# Mutations in a minibinder against ribonuclease VapC

The target is the bacterial ribonuclease VapC.

Target sequence: MILIDANLLLYAHNPRATEHDASRMWFQSVLSGTELVRFAWLTIWAFLRTSTNPRVFEQPLSTTEAEELVSSWLAQPAAGILEPGERHWEILKGLVQSGQSRGPLVMGAALAAIAIEHGATLFTTDRDFARFAGLTCRNPLAPER

Starting binder sequence: SIEEAAAAVEGGDFEDVMRFAKLLVAEKERELGVTPLEAAEKLEEIIDELKPKGSSISAEEIVEIVDRYFQ

Computed backbone of the complex, before any changes:
């Protein structure tokens, strides 16, 4: 079971990003594969807000384009939503304290808490996730060692 | 190019200021390994700081403002 960070989704859908080709190829591969692919709602919200933002992108997605993309992901047989469960608050509190997370970093801690609770591997390029004990994370764009 | 965007700021409008700021943030993102979400958040804050200064701000001043958000 893999949980995908919003930054990978933004790379995969921004042709001007250096990481675009690698992330697009990886994302298409996992969506069409047999491994369970999961999204948190906070990831989808971040993608919708950021990908459509004309302050951020010279050619942002329209709201219709972004909605159609998300619908297409969730329509895949291997795809699904991963939600906070009964242990979410307890896990999140520990990560916020030990990871010294504040402001925007709290959303990263929330994603990490969801992954830990469900035993999912978080796929991300963000090295800041290394601060969360108990989290299994991988960078899909880095060479396997 | 970033050089073309910097030149366009002089005598340009606020769209030229925003374009230059976007390219500077993209360079910081690549240079520092900042994520797209973090870069987007900082760019929003940068634009909000630039907006009251209008289009008379220099390219050098824009560089100084952007650098401050990535310290």
């Amino acid at each position: 079971m893999i949980l995908i960070d919003a930054n990978l989704l933004l790379y995969a859908h921004n042709p001007r990003a250096t990481e675009h080709d690698a992330s697009r190829m990886w994302f298409q591969s996992v969506l069409s594969g047999t491994e369970l692919v999961r999204f948190a709602w906070l990831t989808i919200w971040a993608f919708l807000r950021t990908s459509t933002n004309p302050r951020v992108f010279e050619q942002p997605l329209s709201t219709t384009e972004a909605e159609e993309l998300v619908s297409s992901w969730l329509a895949q047989p291997a795809a699904g939503i991963l939600e906070p469960g009964e242990r979410h608050w307890e896990i999140l509190k520990g990560l916020v304290q030990s990871g010294q997370s504040r402001g925007p970093l709290v959303m990263g801690a929330a994603l990490a808490a969801i992954a830990i609770e469900h035993g999912a591997t978080l796929f991300t390029t963000d090295r800041d996730f290394a601060r969360f004990a108990g989290l299994t994370c991988r960078n899909p764009l880095a060479p396997e060692r | 190019s970033i050089e073309e965007a910097a030149a366009a700021v002089e005598g340009g409008d606020f769209e030229d200021v925003m374009r230059f700021a976007k390219l500077l943030v993209a360079e910081k993102e690549r240079e520092l390994g900042v994520t797209p979400l973090e870069a987007a958040e900082k760019l929003e804050e940068i634009i909000d700081e630039l907006k009251p200064k209008g289009s008379s701000i220099s390219a050098e001043e824009i560089v100084e403002i952007v650098d401050r958000y990535f310290q």

All structures and binding outcomes described here are computer predictions, not measurements.

## Helix 3 and the preceding loop

The first mutant carries A40→L in binder helix 3, where the alanine rests against target V56. Against the target, this mutant is predicted to perform far worse than the starting design, which remains the current lead. No reliable bound arrangement emerges for it. The likely reason is that the space beside V56 accommodates a methyl group but not a leucine.

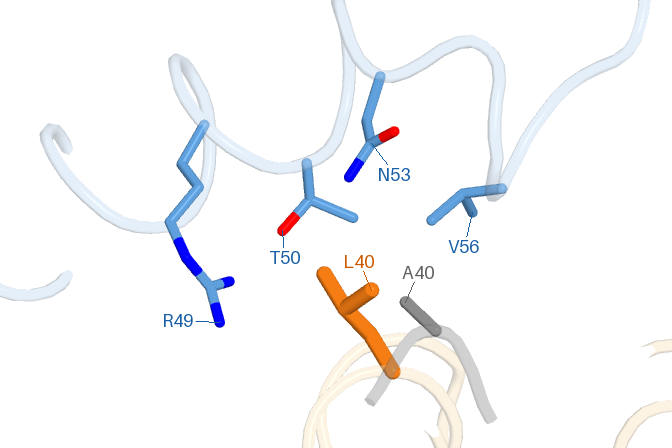
A40→L is shown with the old side chain in gray, the new one in orange, and target R49, T50, N53 and V56 in blue. Dashes in these pictures mark polar contacts in a single prediction; the text goes by what most predictions agree on, which may be fewer bonds.

The next mutant combines T35→P and P36→A. Binder T35, in the loop, touches target N7 and D126, while P36 opens helix 3 against target N7, L10 and Y11. The result is a binder predicted to be about as tight as the current lead, and the pair is not kept. P35 touches only D126, while A36 retains L10 and Y11 and hydrogen-bonds through its backbone to N7 and Y11. These gains and losses may cancel.

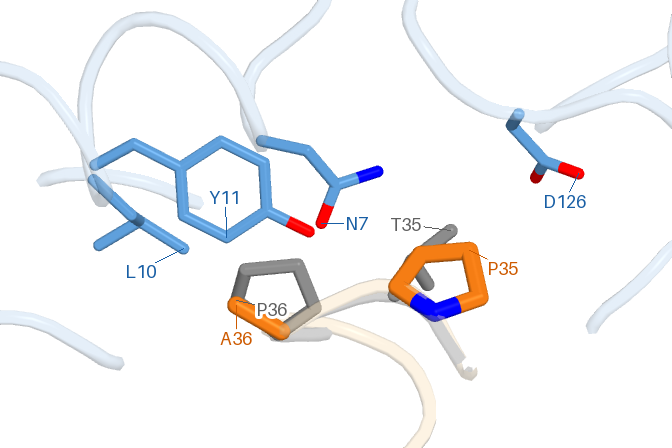
T35→P and P36→A are shown with target N7, L10, Y11 and D126.

D48→T replaces a helix 3 aspartate that forms a salt bridge with target R55. When this mutation is modeled, the complex is destabilized, so D48 stays. The threonine's contacts cannot be assigned with confidence. Losing negative charge may matter here because binder K51 also lies near R55, and the β-branched threonine may additionally suit the helix poorly.

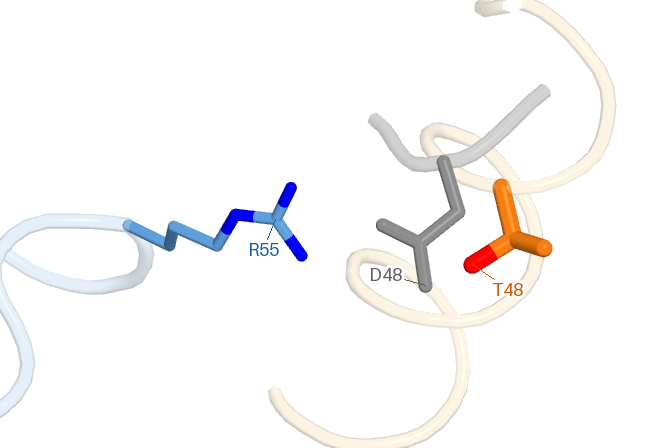
D48→T is shown with target R55.

L37→S alters a helix 3 leucine that nestles among target N7, L10, A46 and T50 and hydrogen-bonds to N7 through its backbone. The mutation greatly weakens predicted binding and is dropped. The mutant has no well-defined position on the target, probably because a small, polar serine cannot fill the largely nonpolar site that leucine occupies.

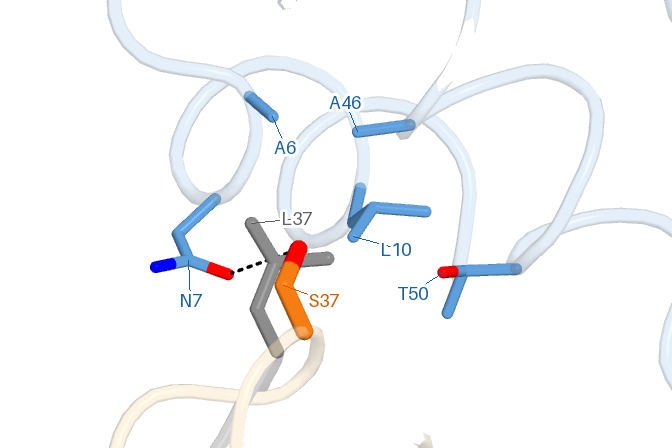
L37→S is shown with target A6, N7, L10, A46 and T50.

## Helix 2

L23→E places an acid on binder helix 2, where the leucine makes no persistent contact with the target. Following this mutation, the binder is predicted to bind more strongly, and it becomes the current lead. E23 also lacks a steady partner in this model, so direct contacts do not explain the gain. A longer-range attraction to the target's arginines is one possibility.

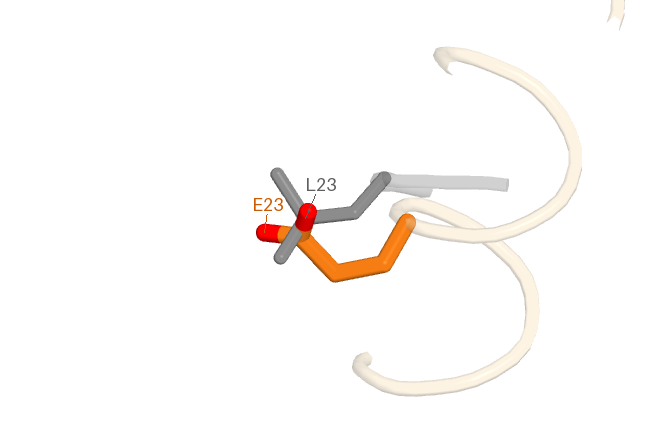
L23→E is shown with no target residue close enough to be drawn.

## Helix 3 near target N7 and L10

On the lead containing E23, L37→S is paired with I47→E. Binder L37 sits among target N7, L10, A46 and T50, and I47, farther along helix 3, lies against target R55. The double mutant performs far worse than the current lead in the prediction and is set aside. Its placement is uncertain. Since L37→S is damaging alone, it could account for the loss, and the effect of I47→E remains unknown.

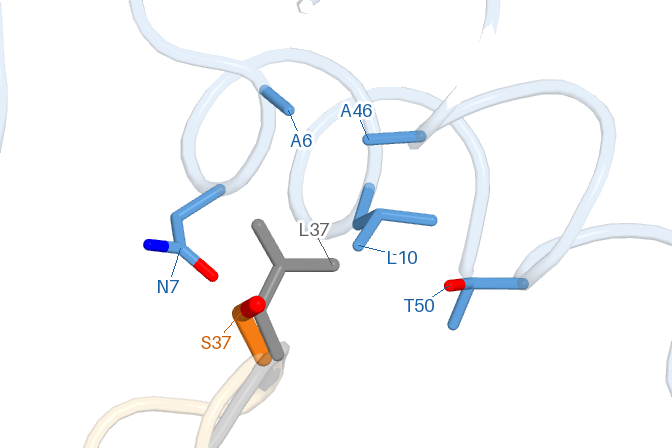
L37→S is laid onto the earlier design's pose, with target A6, N7, L10, A46 and T50.

P36→S removes the proline ring that contacts target N7, L10 and Y11. The resulting binder is predicted to be much looser than the current lead, and P36 is retained. No dependable complex is obtained. Alanine is tolerated here, at least alongside T35→P, so the difficulty may be serine's polar hydroxyl beside L10 and Y11 more than the loss of the ring.

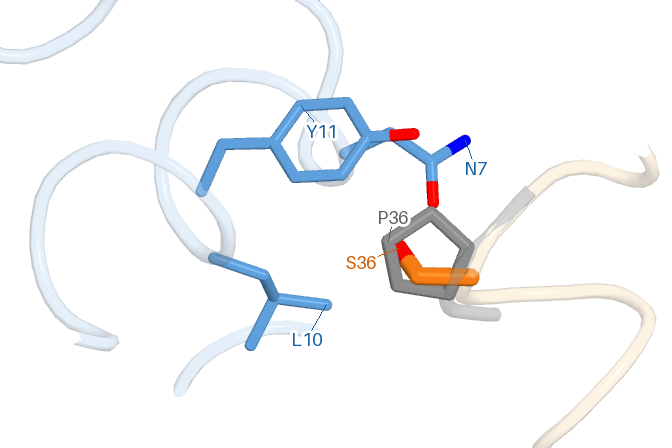
P36→S is laid onto the earlier design's pose, with target N7, L10 and Y11.

P36→D puts a charge in place of the same proline, against target N7, L10 and Y11. When it is modeled, the complex is severely destabilized, and the lead is unchanged. New contacts are again unresolved. Stripping water from a carboxylate to press it against leucine and tyrosine is probably costly, consistent with a preference for compact, nonpolar residues here.

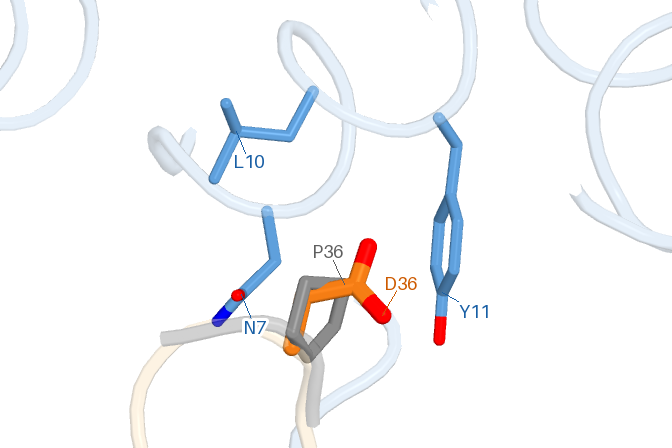
P36→D is laid onto the earlier design's pose, with target N7, L10 and Y11.

L37→P changes both the side chain that meets target N7, L10, A46 and T50 and the backbone that bonds to N7. It sharply weakens computed binding and is not kept. The model cannot place this mutant reliably. Proline lacks a backbone amide hydrogen and, like serine, falls short of leucine's reach, so both the hydrogen bond and the packing may suffer.

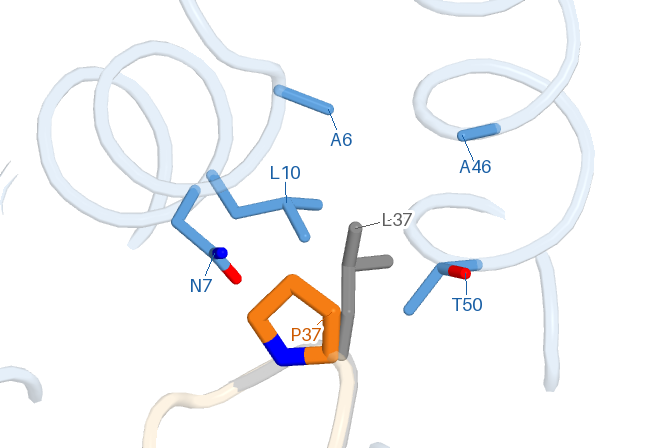
L37→P is laid onto the earlier design's pose, with target A6, N7, L10, A46 and T50.

## The surface facing target R49 to E58

E44→Q neutralizes a helix 3 glutamate that, in the current lead, forms salt bridges with target R49 and R55 and a hydrogen bond with target N53. Following the mutation, the binder is expected to bind far more weakly, so E44 stays. No clear binding geometry results. Glutamine has nearly the same shape and can still hydrogen-bond, which points to charge as the important property.

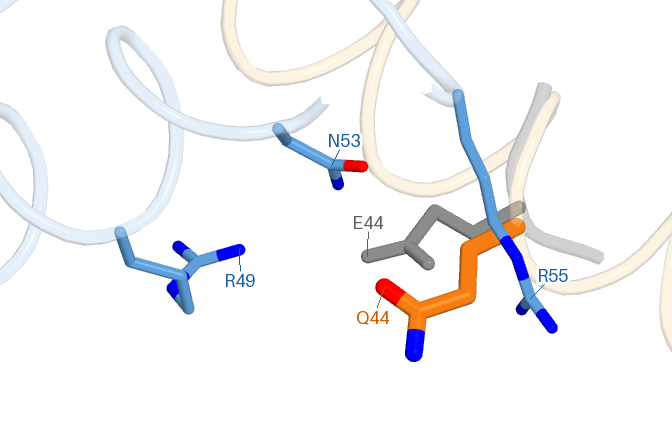
E44→Q is shown with target R49, N53 and R55.

E44→L exchanges the same partner of target R49, N53 and R55 for a hydrophobic residue. Against the target, this mutant is predicted to perform worse than the current lead, and it is discarded. L44 loses the polar interactions but leans on target R55 and V56. That packing may partly compensate for the missing charge, which would explain why leucine costs less than glutamine.

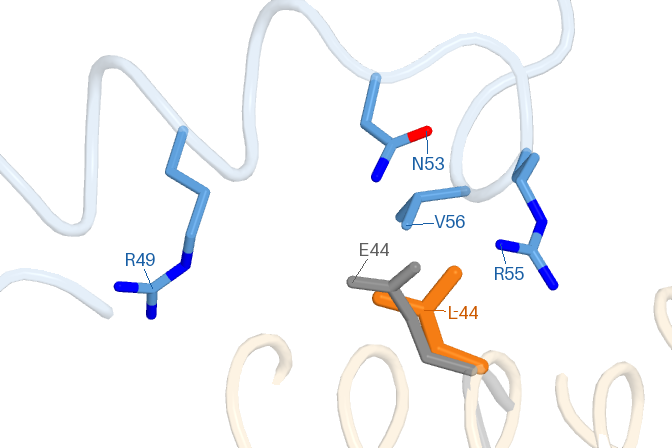
E44→L is shown with target R49, N53, R55 and V56.

R19→K and A40→G are introduced together. Binder R19, on helix 2, only grazes target E58, while A40 contacts target V56. The pair yields a much looser binder in the prediction, and neither mutation is kept. The contacts are uncertain. Glycine removes the methyl group facing V56 and tends to loosen helices, making it a plausible cause, but its effect is not separated from that of R19→K.

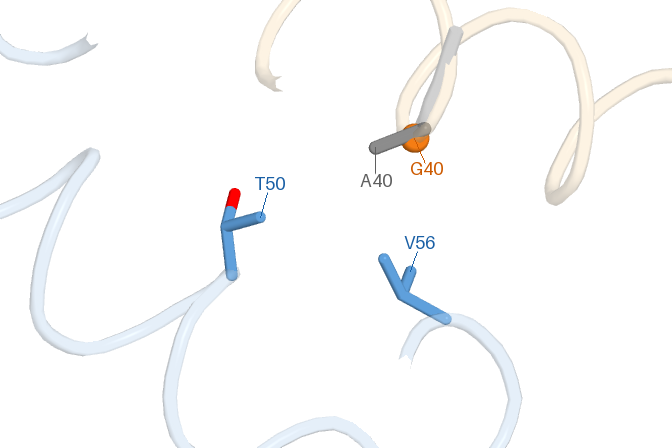
A40→G is shown with target T50 and V56.

E41→D and K51→E both fall on helix 3, where E41 touches target P104 and K51 holds a positive charge close to target R55. When the pair is modeled, the complex is stabilized, and both mutations join E23 in the current lead. D41 forms a salt bridge with target R49, and E51 lightly brushes R55. Binder L43 also gains packing against target V56, as does binder E44 against R55. The new ion pair and the relief of repulsion may both help, though neither mutation is tested alone.

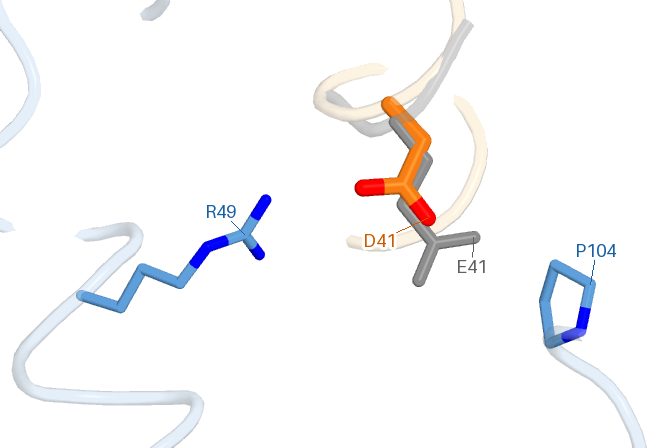
E41→D is shown with target R49 and P104.

K22→R is next combined with A40→L. Binder K22, on helix 2, hydrogen-bonds to the backbone of target P54, lies along R55 and E58, and forms a salt bridge with E58. Binder A40 still meets target V56. Together the mutations greatly weaken predicted binding, and the lead stands. No trustworthy arrangement is found. Given the earlier result for A40→L, crowding at V56 is the likely cause.

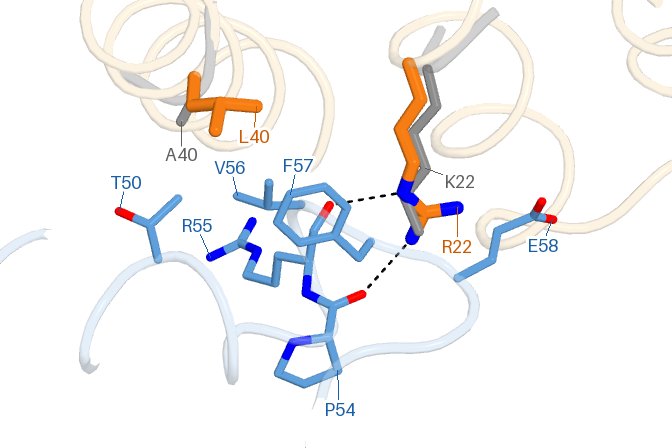
K22→R and A40→L are shown with target T50, P54, R55, V56, F57 and E58.

K22→R alone replaces the lysine that contacts target P54, R55 and E58, leaving binder A40 intact. With this mutation, the binder is predicted to bind more strongly, and R22 is carried forward. The arginine gives up the E58 salt bridge but hydrogen-bonds to the backbone of both P54 and R55. Its broad guanidinium group probably grips this loop better than lysine's amine, a benefit that A40→L masks in the preceding mutant.

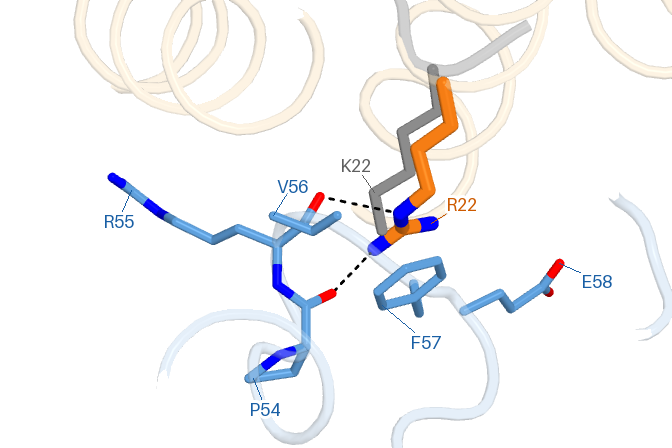
K22→R is shown with target P54, R55, V56, F57 and E58.

D48→G removes the helix 3 side chain that forms a salt bridge with target R55. The mutant's predicted performance is on par with the current lead, which keeps D48. G48 makes only marginal contact with R55, so the bridge appears dispensable in this background. Nearby binder E51 may now supply the negative charge. However, the earlier D48→T mutant differs in both residue and background, so the reason for the contrast is uncertain.

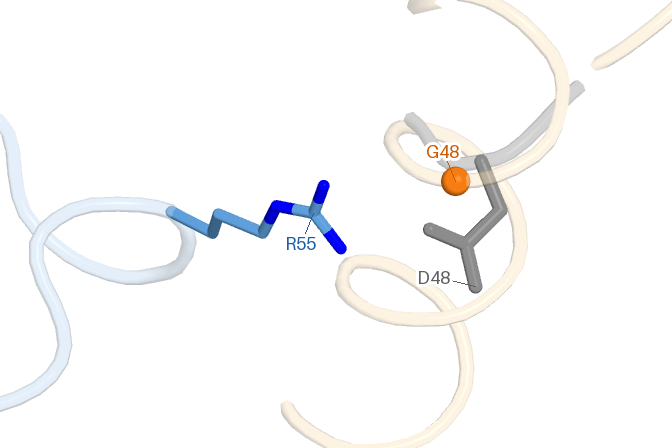
D48→G is shown with target R55.

L43→D substitutes an acid for a helix 3 leucine that rests on target V56. The resulting binder is predicted to be far looser than the current lead and is not adopted. Its bound position is unresolved. Aspartate probably removes hydrophobic cover from V56 and leaves a charge against a nonpolar surface.

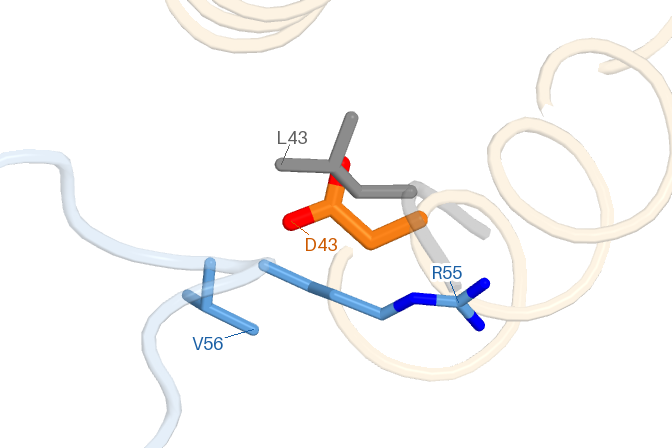
L43→D is laid onto the earlier design's pose, with target R55 and V56.

## The whole interface

The best design overall carries K22→R, L23→E, E41→D and K51→E, and its predicted binding is far better than that of the starting design.

Final binder sequence: SIEEAAAAVEGGDFEDVMRFARELVAEKERELGVTPLEAADKLEEIIDELEPKGSSISAEEIVEIVDRYFQ

Its interface is modeled with confidence. In this complex, binder E23 forms a salt bridge with target R16, a possible explanation for the benefit of L23→E. Binder R19 pairs with target E58, and binder E44, D48 and E51 all form salt bridges with target R55.

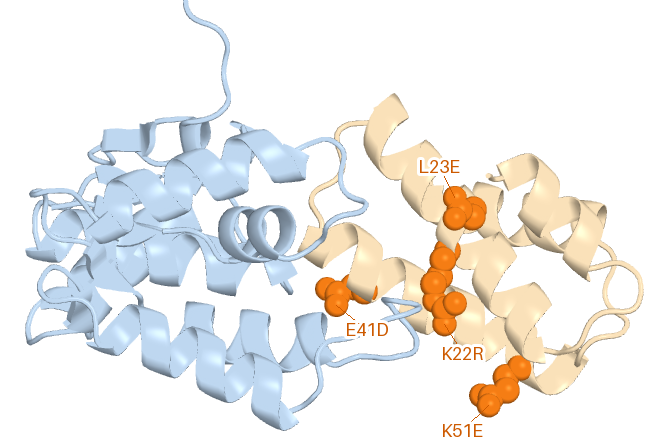
The final complex is shown with the target in pale blue, the binder in pale orange, and side chains that differ from the start as orange spheres.

The predictions favor a binder with a closely fitted nonpolar center. Binder position 36 calls for a compact, nonpolar residue against target L10 and Y11. Position 37 calls for leucine against target L10, A46 and T50, with its backbone free to bond to N7. Target V56 is best served by a small alanine at binder position 40 and a hydrophobic leucine at 43.

Around this center, the predictions favor acids facing the target's arginines. The case is clearest for glutamate at binder positions 44 and 23, while D41 and E51 are supported as a pair and D48 appears optional in the final background. Arginine at binder position 22 suits the backbone of target P54 and R55. The changes to avoid are polar or charged residues at 36, 37 or 43, proline at 37, bulk and possibly glycine at 40, loss of charge at 44, and probably threonine at 48.